# An antibody Fv against a viral terminase

The surface this antibody Fv covers consists of a polar loop and the neighboring helices of a terminase from a viral metagenome. All structures and all gains, losses and neutral effects described here are computed rather than measured.

Target (possibly a single domain): MPKVNNGQVIMAKEAVQGLANRRDIPAKYHVALLRWTRKFIDELAAVQDARNSIILKYAGEEGTTVNVDDEHYKDCLKEVSDLMLEESKLDEELVKIPGTVTKDGAEQDIFIDGADLLMLEPFIEIIEG

Starting Fv: VH: QVQLVQSGAEVKKPGASVKVSCKASGYTFTSHSMHWVRQAPGQGLEWMGYIDAKSGTTEYNQKFKDRVTMTRDTSTSTVYMELSSLRSEDTAVYYCARLGVDENSLAYWGQGTLVTVSS VL: DVVMTQSPLSLPVTLGQPASISCRSSQSLDNIVGEMDLHWFQQRPGQSPRRLIYKASNRDSGVPDRFSGSGSGTDFTLKISRVEAEDVGVYYCSQYVEVPMTFGGGTKVEIK

This is the structural model for those sequences.
């Protein structure tokens, strides 16, 4: 399976939260999704902490970020970019999400926003339910 | 209180140069860059560049790089923007402005200096 | 260069009614800390620009709470919940994710 980078983890935050909060996923898939989501949240927090540490190194003792006109901006940008291109430590198989579910004896489609699917693509596999 | 006070209006002929000053007060002058933004009559805002008040290092909008020179005098807390080879389309109000700390956004603006270029 | 496109160019509004101004960028305005470097300025007639909102949604000091900013990526909105006579002027969005800093073309708010 191709490895994801830290940038992909950062960008998927909202899509993952939305997926985890769905109420139309059957329990057998939802439990696996929630276990994976916990690992994703832990890795996201670790990447955010690493990014913040880089920013604070360049922002100085009392600063919180680095403005574009700051003499250190280009060095900060390079270091953050390098972090985002590193492989994520999130080492999990793709999460299986059913494309359809059966409810009250009828098959129903699961609908996911296309923008969310784009962010989720590195992490999920849509299967036949 | 951060204050940016600019020099008065100027009238110039095509081909001349103009030098606008911006005197800063209310903060440590050498801790920040100063930006310049211009606005032609009835038109929008156009960024010209900035000068780092400590080092004197500049970053110019490529549109102006051959004609603009920014300098500063740390003893008077003043930045200068000089635009040469003036044309009628350089008629504008010229503003100095400074980013807010950690905001990456022009929080403080001078009162503006009208430069009129006419034959 | 990042192109900033505002709409509408002219916005006549009735006193006390809401107003909404759109700003769209030619590329995402995410900065190195994951915030949106989209900023809003007001220019009243005859005055210098005044900052209203920085980083998409943060109201500047002294700006009334009837002003709010929202949006992400490439689409942003400035809203005035209840327009007052002092709100007449031209509103500009701006980006500073990269050099050169660029501005939208402006939206002129008028009382009709």
């Amino acid at each position: 399976m191709p490895k994801v980078n830290n940038g992909q983890v950062i960008m998927a935050k909202e899509a993952v939260q939305g997926l985890a909060n769905r109420r139309d996923i059957p329990a057998k898939y939802h439990v696996a999704l929630l276990r994976w989501t916990r690992k994703f949240i832990d890795e996201l927090a670790a990447v955010q902490d690493a990014r913040n540490s880089i920013i604070l190194k360049y922002a100085g003792e009392e600063g919180t970020t680095v403005n574009v006109d700051d003499e250190h901006y280009k060095d900060c940008l390079k270091e953050v970019s390098d972090l985002m291109l590193e492989e994520s430590k999130l080492d999990e198989e793709l999460v299986k999400i059913p494309g359809t579910v059966t409810k009250d004896g009828a098959e129903q489609d699961i609908f996911i926003d296309g923008a969310d699917l784009l962010m989720l693509e590195p992490f999920i596999e849509i299967i036949e339910g | 209180q951060v204050q940016l006070v600019q020099s008065g209006a100027e009238v110039k002929k095509p081909g001349a140069s103009v030098k606008v000053s911006c005197k800063a007060s209310g903060y440590t002058f050498t801790s920040h860059s100063m930006h310049w933004v211009r606005q032609a009559p009835g038109q929008g805002l156009e960024w010209m560049g900035y000068i780092d008040a400590k080092s004197g290092t500049t970053e110019y909008n490529q549109k102006f790089k051959d004609r603009v020179t920014m300098t500063r005098d740390t003893s008077t807390s003043t930045v200068y923007m000089e635009l040469s080879s003036l044309r009628s389309e350089d008629t504008a109000v010229y503003y100095c402005a400074r980013l807010g700390v950690d905001e990456n956004s022009l929080a403080y603006w001078g009162q503006g200096t009208l430069v009129t270029v006419s034959s | 260069d990042v192109v900033m496109t505002q709409s509408p160019l002219s916005l006549p509004v009735t006193l006390g009614q809401p107003a909404s101004i759109s700003c769209r960028s030619s590329q995402s305005l995410d900065n190195i800390v994951g915030e949106m470097d989209l900023h809003w300025f007001q220019q009243r007639p005859g005055q210098s620009p005044r900052r209203l909102i920085y980083k998409a949604s943060n109201r500047d000091s002294g700006v009334p709470d009837r002003f709010s900013g929202s949006g992400s990526g490439t689409d942003f909105t400035l809203k005035i919940s209840r327009v007052e006579a002092e709100d007449v002027g031209v509103y500009y969005c701006s980006q500073y994710v990269e050099v050169p800093m660029t501005f939208g073309g402006g939206t002129k708010v008028e009382i009709k």

Residues are numbered sequentially along each chain. Binder residues are marked VH or VL, and other residues are the target's. At the outset, VH lies along the loop from Gly63 to Asp69, while VL reaches Val68 and the helical residues Arg51, Ile55 and Tyr73. Each round modifies the parent sequence, the best design so far.

## Round 1: VH Gly100Val/VL Tyr96Trp

The VH Gly100 backbone hydrogen-bonds to Asn67, and VL Tyr96 rests against Val68. The variant is predicted to bind far less avidly than the parent sequence and is dropped. No reliable binding mode emerges. Both substitutions add bulk, so either may crowd the loop.

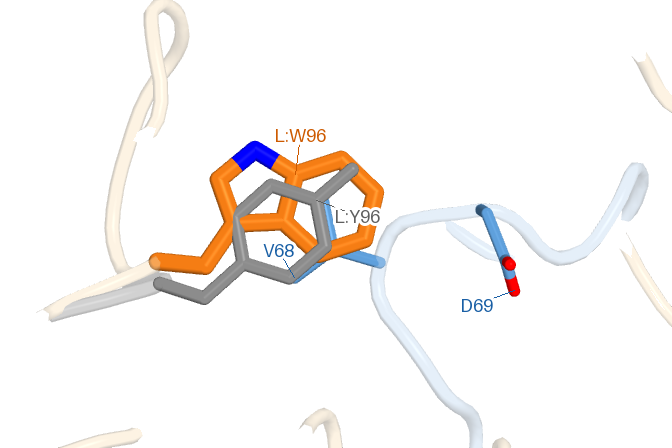
VL Tyr96Trp near Val68 and Asp69, with the variant laid onto the earlier pose, the old side chain gray, the new one orange and target residues blue. Only one of the repeated predictions is pictured each time, with dashes for its possible hydrogen bonds; a bond that most other predictions lack is treated as absent in the text.

## Round 2: VH Ser33Trp/VH Asp102Arg

VH Ser33 lies against Asp69. VH Asp102 covers Gly63 through Thr65 and hydrogen-bonds to Thr64. With both replaced, the modelled hold loosens greatly, and the parent sequence stands. The variant cannot be placed with confidence. Tryptophan may be too large here, and arginine cannot accept hydrogen bonds as a carboxylate does.

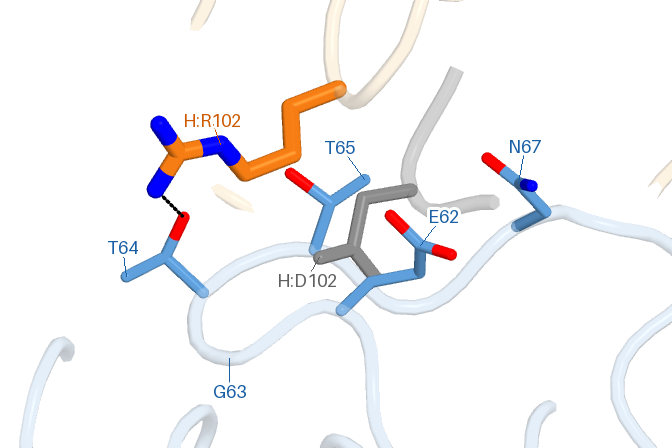
VH Asp102Arg beside Glu62 through Thr65 and Asn67.

## Round 3: VH Ser33Ala/VL Tyr96Phe

These residues touch Asp69 and Val68, respectively. The computed result is tighter binding, and both substitutions are kept. The contacts persist, and VH Lys54 gains a salt bridge to Glu71. Each substitution removes a hydroxyl with no apparent target partner, plausibly making burial less costly.

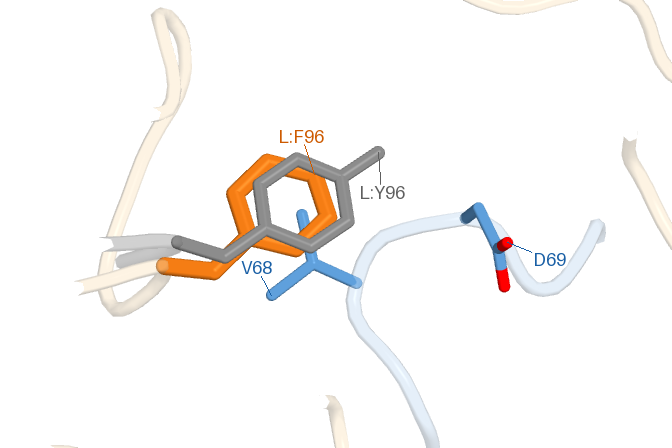
VL Tyr96Phe beside Val68 and Asp69.

## Round 4: VH Asn104Ser/VL Gly34Leu

VH Asn104 packs against and hydrogen-bonds with Asn67 and Val68, while VL Gly34 grazes Arg51. The pair yields a looser binder in the model and is discarded. VL Leu34 reaches Tyr73, and its neighbors gain helix contacts. However, VH Ser104 scarcely reaches the loop, VH Asp102 slips from Gly63 and Thr65, and the salt bridge disappears. The weakened grip on the loop probably outweighs the gains.

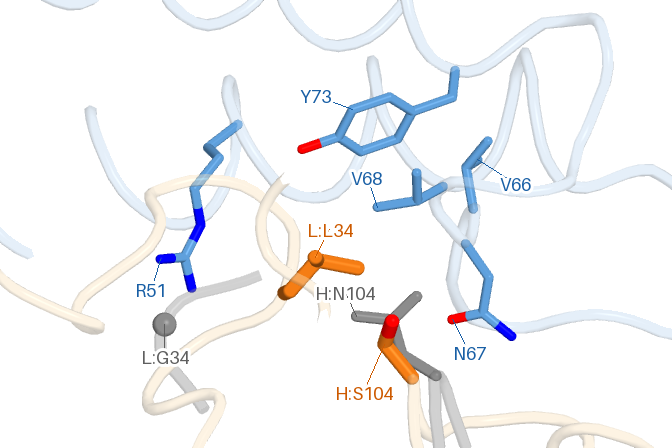
VH Asn104Ser/VL Gly34Leu with Arg51, Val66 through Val68 and Tyr73.

## Round 5: VL Glu35Gly

VL Glu35 has no lasting target contact. Its replacement is a predicted improvement for binding and joins the parent sequence. Glycine makes no steady contact either, but VL Ile32 now meets Leu77 and Val80, and the VL Val33 backbone bonds to Thr65. Added flexibility may let CDR-L1 settle, or losing a negative charge may suit this acidic region.

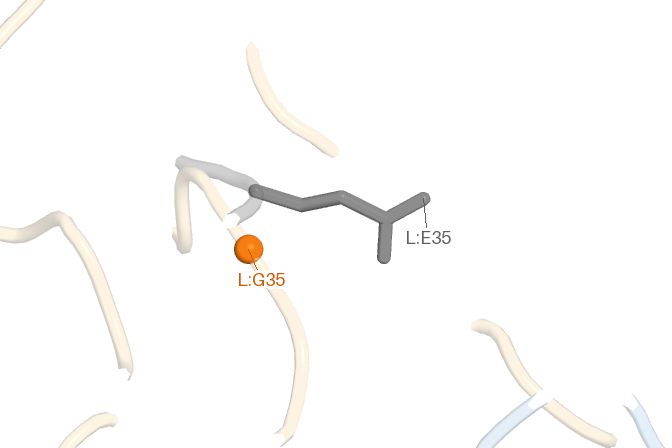
VL Glu35Gly, with no target residue near enough to draw.

## Round 6: VH Asp52Tyr/VL Asp30Tyr

VH Asp52 brushes Glu71, and VL Asp30 has no steady partner. The variant shows better predicted binding and is carried forward. VH Tyr52 packs against Glu71, VL Tyr30 hydrogen-bonds to Arg51, and VL Ile32 trades Leu77 for Arg51 and Met84. The tyrosines offer greater reach, and removing an acid beside Glu71 may relieve repulsion.

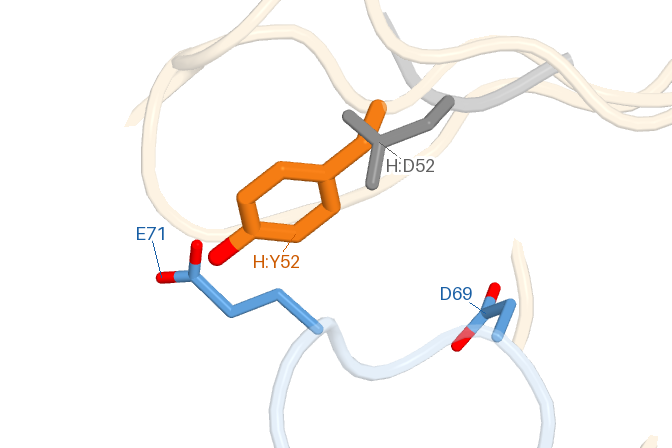
VH Asp52Tyr beside Asp69 and Glu71.

## Round 7: VL Asp60Ala

VL Asp60, in CDR-L2, stays clear of the target. The variant is expected to bind about as well as the parent sequence, which is retained. Alanine also stays clear, and the VL Val33 bond to Thr65 lapses without evident cost. Removing an acid is apparently not useful everywhere.

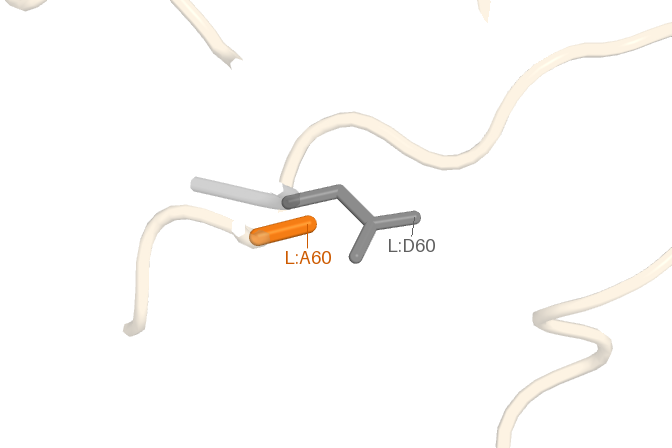
VL Asp60Ala, with no target residue within drawing range.

## Round 8: VH Met34Leu/VL Gly34Thr

VH Met34 has no stable target contact, and VL Gly34 now grazes Thr65. With both substitutions present, the modelled hold tightens, and both are adopted. VH Leu34 remains out of contact, while VL Thr34 lightly touches Val66 through Val68 and Tyr73. VL Val33 loses its bond to Thr65, but VH Asp102 gains one, and VH His32 bonds to Glu62. A subtle reseating of the loop may account for the gain.

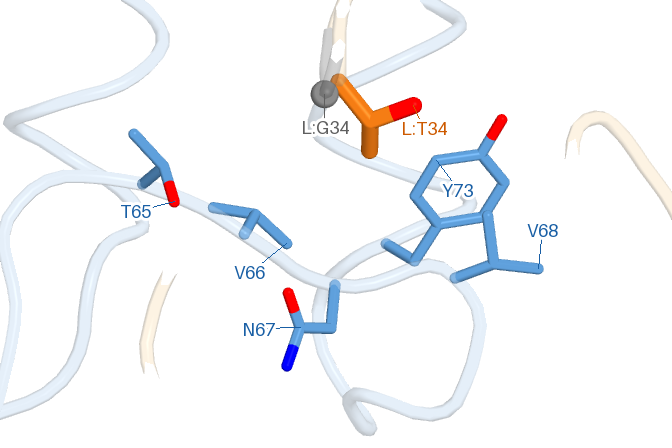
VL Gly34Thr beside Thr65 through Val68 and Tyr73.

## Round 9: VH Asn104Arg

VH Asn104 bonds through its backbone to Asn67 and also bonds to the Val68 backbone. Much weaker binding is computed for arginine, so asparagine stays. No trustworthy complex is obtained. Since serine also lost these bonds, the site seems to need the length and geometry of the short amide.

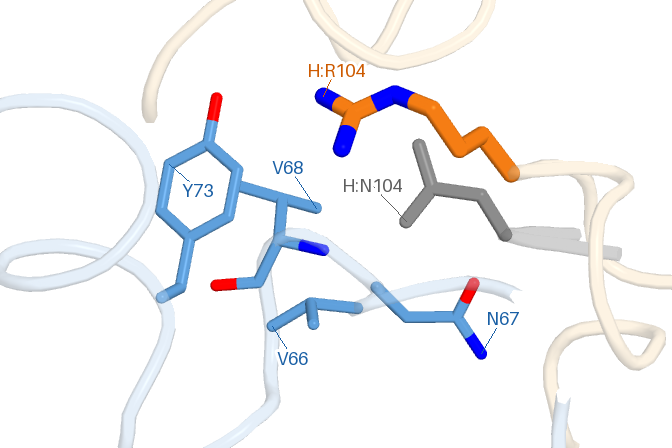
VH Asn104Arg beside Val66 through Val68 and Tyr73.

## Round 10: VL Tyr30Asp/VL Thr34Gly

VL Tyr30 touches Met11 and bonds to Arg51, while VL Thr34 skims the loop and Tyr73. Restoring the starting residues yields a predicted looser binder, which is set aside. VL Asp30 finds no steady partner, and VH Val101 leaves Glu62. The hydrogen-bond changes of round 8 reverse although VH Leu34 remains, suggesting that VL Thr34 supports that arrangement.

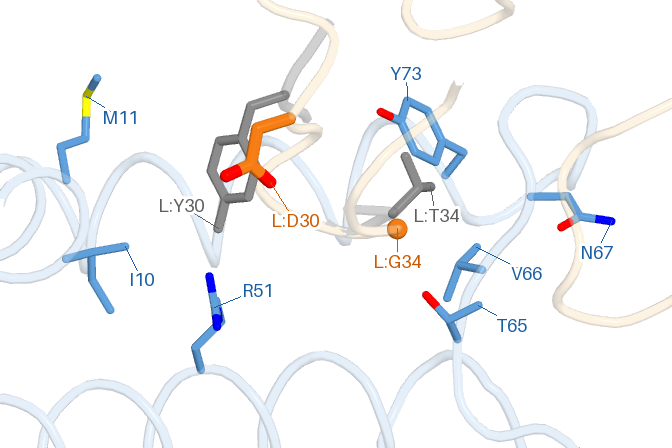
VL Tyr30Asp/Thr34Gly with Ile10, Met11, Arg51, Thr65 through Asn67 and Tyr73.

## Round 11: VH Asp102Ser/VL Val33Leu

VH Asp102 bonds to the backbone and side chains of Thr64 and Thr65. VL Val33 nestles among Ile55, Tyr73, Cys76, Leu77 and Val80. The pair is a predicted setback and is not kept. VL Leu33 preserves that packing, and new backbone bonds reach Thr65 and Asn67. VH Ser102, however, bonds only to the threonines' backbone, and the Gly63 and Glu62 contacts vanish. The missing carboxylate is the likelier cause.

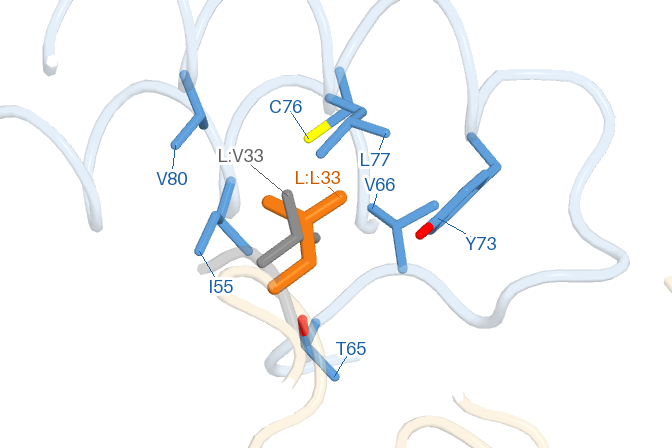
VL Val33Leu among Ile55, Thr65, Val66, Tyr73, Cys76, Leu77 and Val80.

## Round 12: VH Tyr52Asn/VL Asn31Lys

VH Tyr52 leans on Glu71, and VL Asn31 hydrogen-bonds to Tyr73. The variant shows poorer computed binding, leaving the parent sequence unchanged. VH Asn52 hardly reaches Glu71, and VL Lys31 finds no lasting partner. VL Tyr30 also releases Arg51 and VL Val33 leaves Ile55, so losses on both chains may contribute.

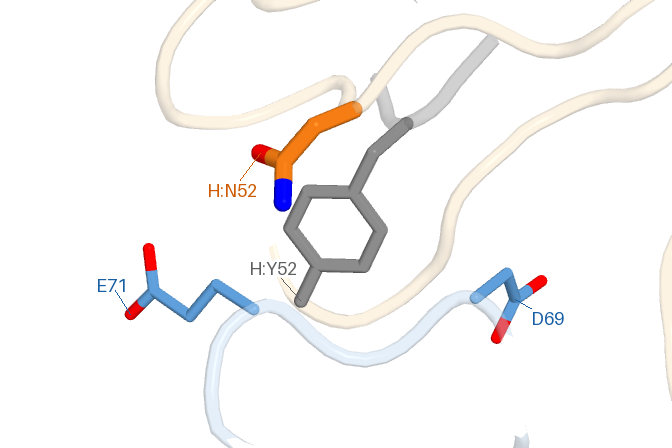
VH Tyr52Asn beside Asp69 and Glu71.

## Round 13: VH His35Asn/VH Asn104Tyr

VH His35 hydrogen-bonds to Asp69, and VH Asn104 holds Asn67 and Val68. This variant is predicted to bind far less avidly and is dropped. VH Asn35 keeps the Asp69 bond, but VH Tyr104 merely packs against Asn67. The VH Gly100 bond and contacts with Glu62 and Arg51 are also lost. The bulky ring is the stronger suspect, consistent with round 9.

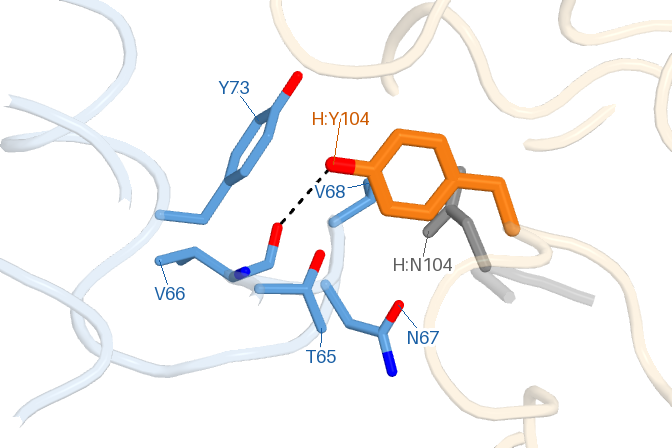
VH Asn104Tyr beside Thr65 through Val68 and Tyr73.

## Round 14: VH Leu99His/VL Ile32Gln

VH Leu99 lies against Asn67 and Asp69, and VL Ile32 against Arg51, Val80 and Met84. With these substitutions the modelled hold loosens, and neither is retained. VH His99 gains a bond to Asp69 but leaves Asn67, which VL Thr34 now packs against. VL Gln32 keeps only Val80. The new polar bond probably cannot repay the lost packing.

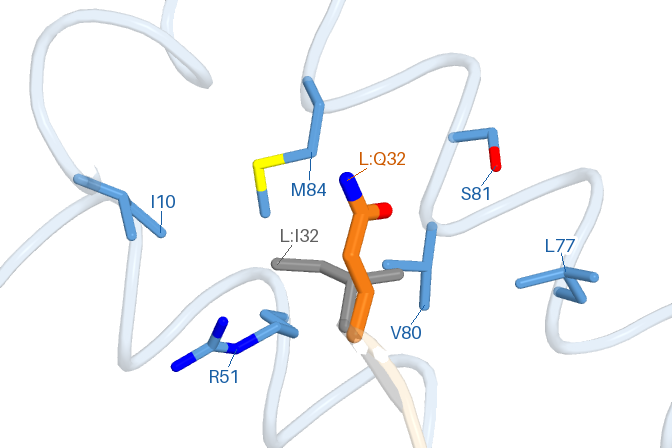
VL Ile32Gln with Ile10, Arg51, Leu77, Val80, Ser81 and Met84.

## What the target favors

The best design comes from round 8 and combines VH Ser33Ala/Met34Leu/Asp52Tyr with VL Asp30Tyr/Gly34Thr/Glu35Gly/Tyr96Phe. It is predicted to bind far better than the starting Fv, through a confidently modelled interface.

Final Fv: VH: QVQLVQSGAEVKKPGASVKVSCKASGYTFTSHALHWVRQAPGQGLEWMGYIYAKSGTTEYNQKFKDRVTMTRDTSTSTVYMELSSLRSEDTAVYYCARLGVDENSLAYWGQGTLVTVSS VL: DVVMTQSPLSLPVTLGQPASISCRSSQSLYNIVTGMDLHWFQQRPGQSPRRLIYKASNRDSGVPDRFSGSGSGTDFTLKISRVEAEDVGVYYCSQFVEVPMTFGGGTKVEIK

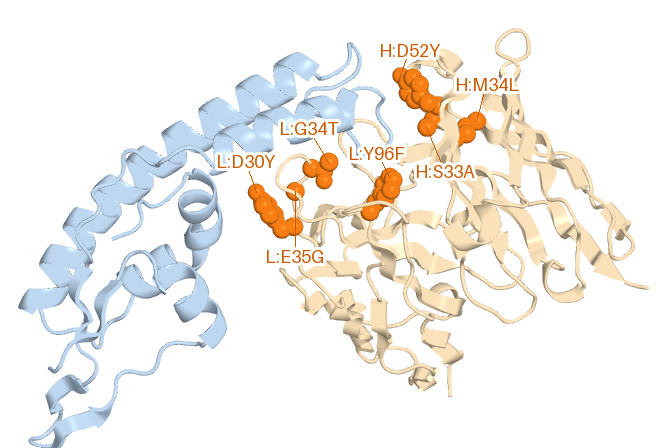
The final complex, with the target pale blue, the binder pale orange and side chains that differ from the start as orange spheres.

Along the loop, the predictions favor compact hydrogen-bonding residues: VH Asp102 for Thr64 and Thr65, and VH Asn104 with VH Gly100 for Asn67 and Val68. VH His32 meets Glu62, and VH His35 meets Asp69, with VH Ala33, Tyr50 and Leu99 packed around that acid. Aromatic rings suit Glu71 (VH Tyr52) and Val68 (VL Phe96).

On the helices, they favor aliphatic side chains at VL 32 and 33, with VL Tyr30 bonding to Arg51 and VL Asn31 to Tyr73, followed by threonine and glycine at VL 34 and 35.

They argue most directly against arginine at VH 104. On evidence from paired substitutions only, they also discourage other replacements there, loss of the VH 102 carboxylate, a polar residue at VL 32, and added bulk at VH 33, VH 100 or VL 96.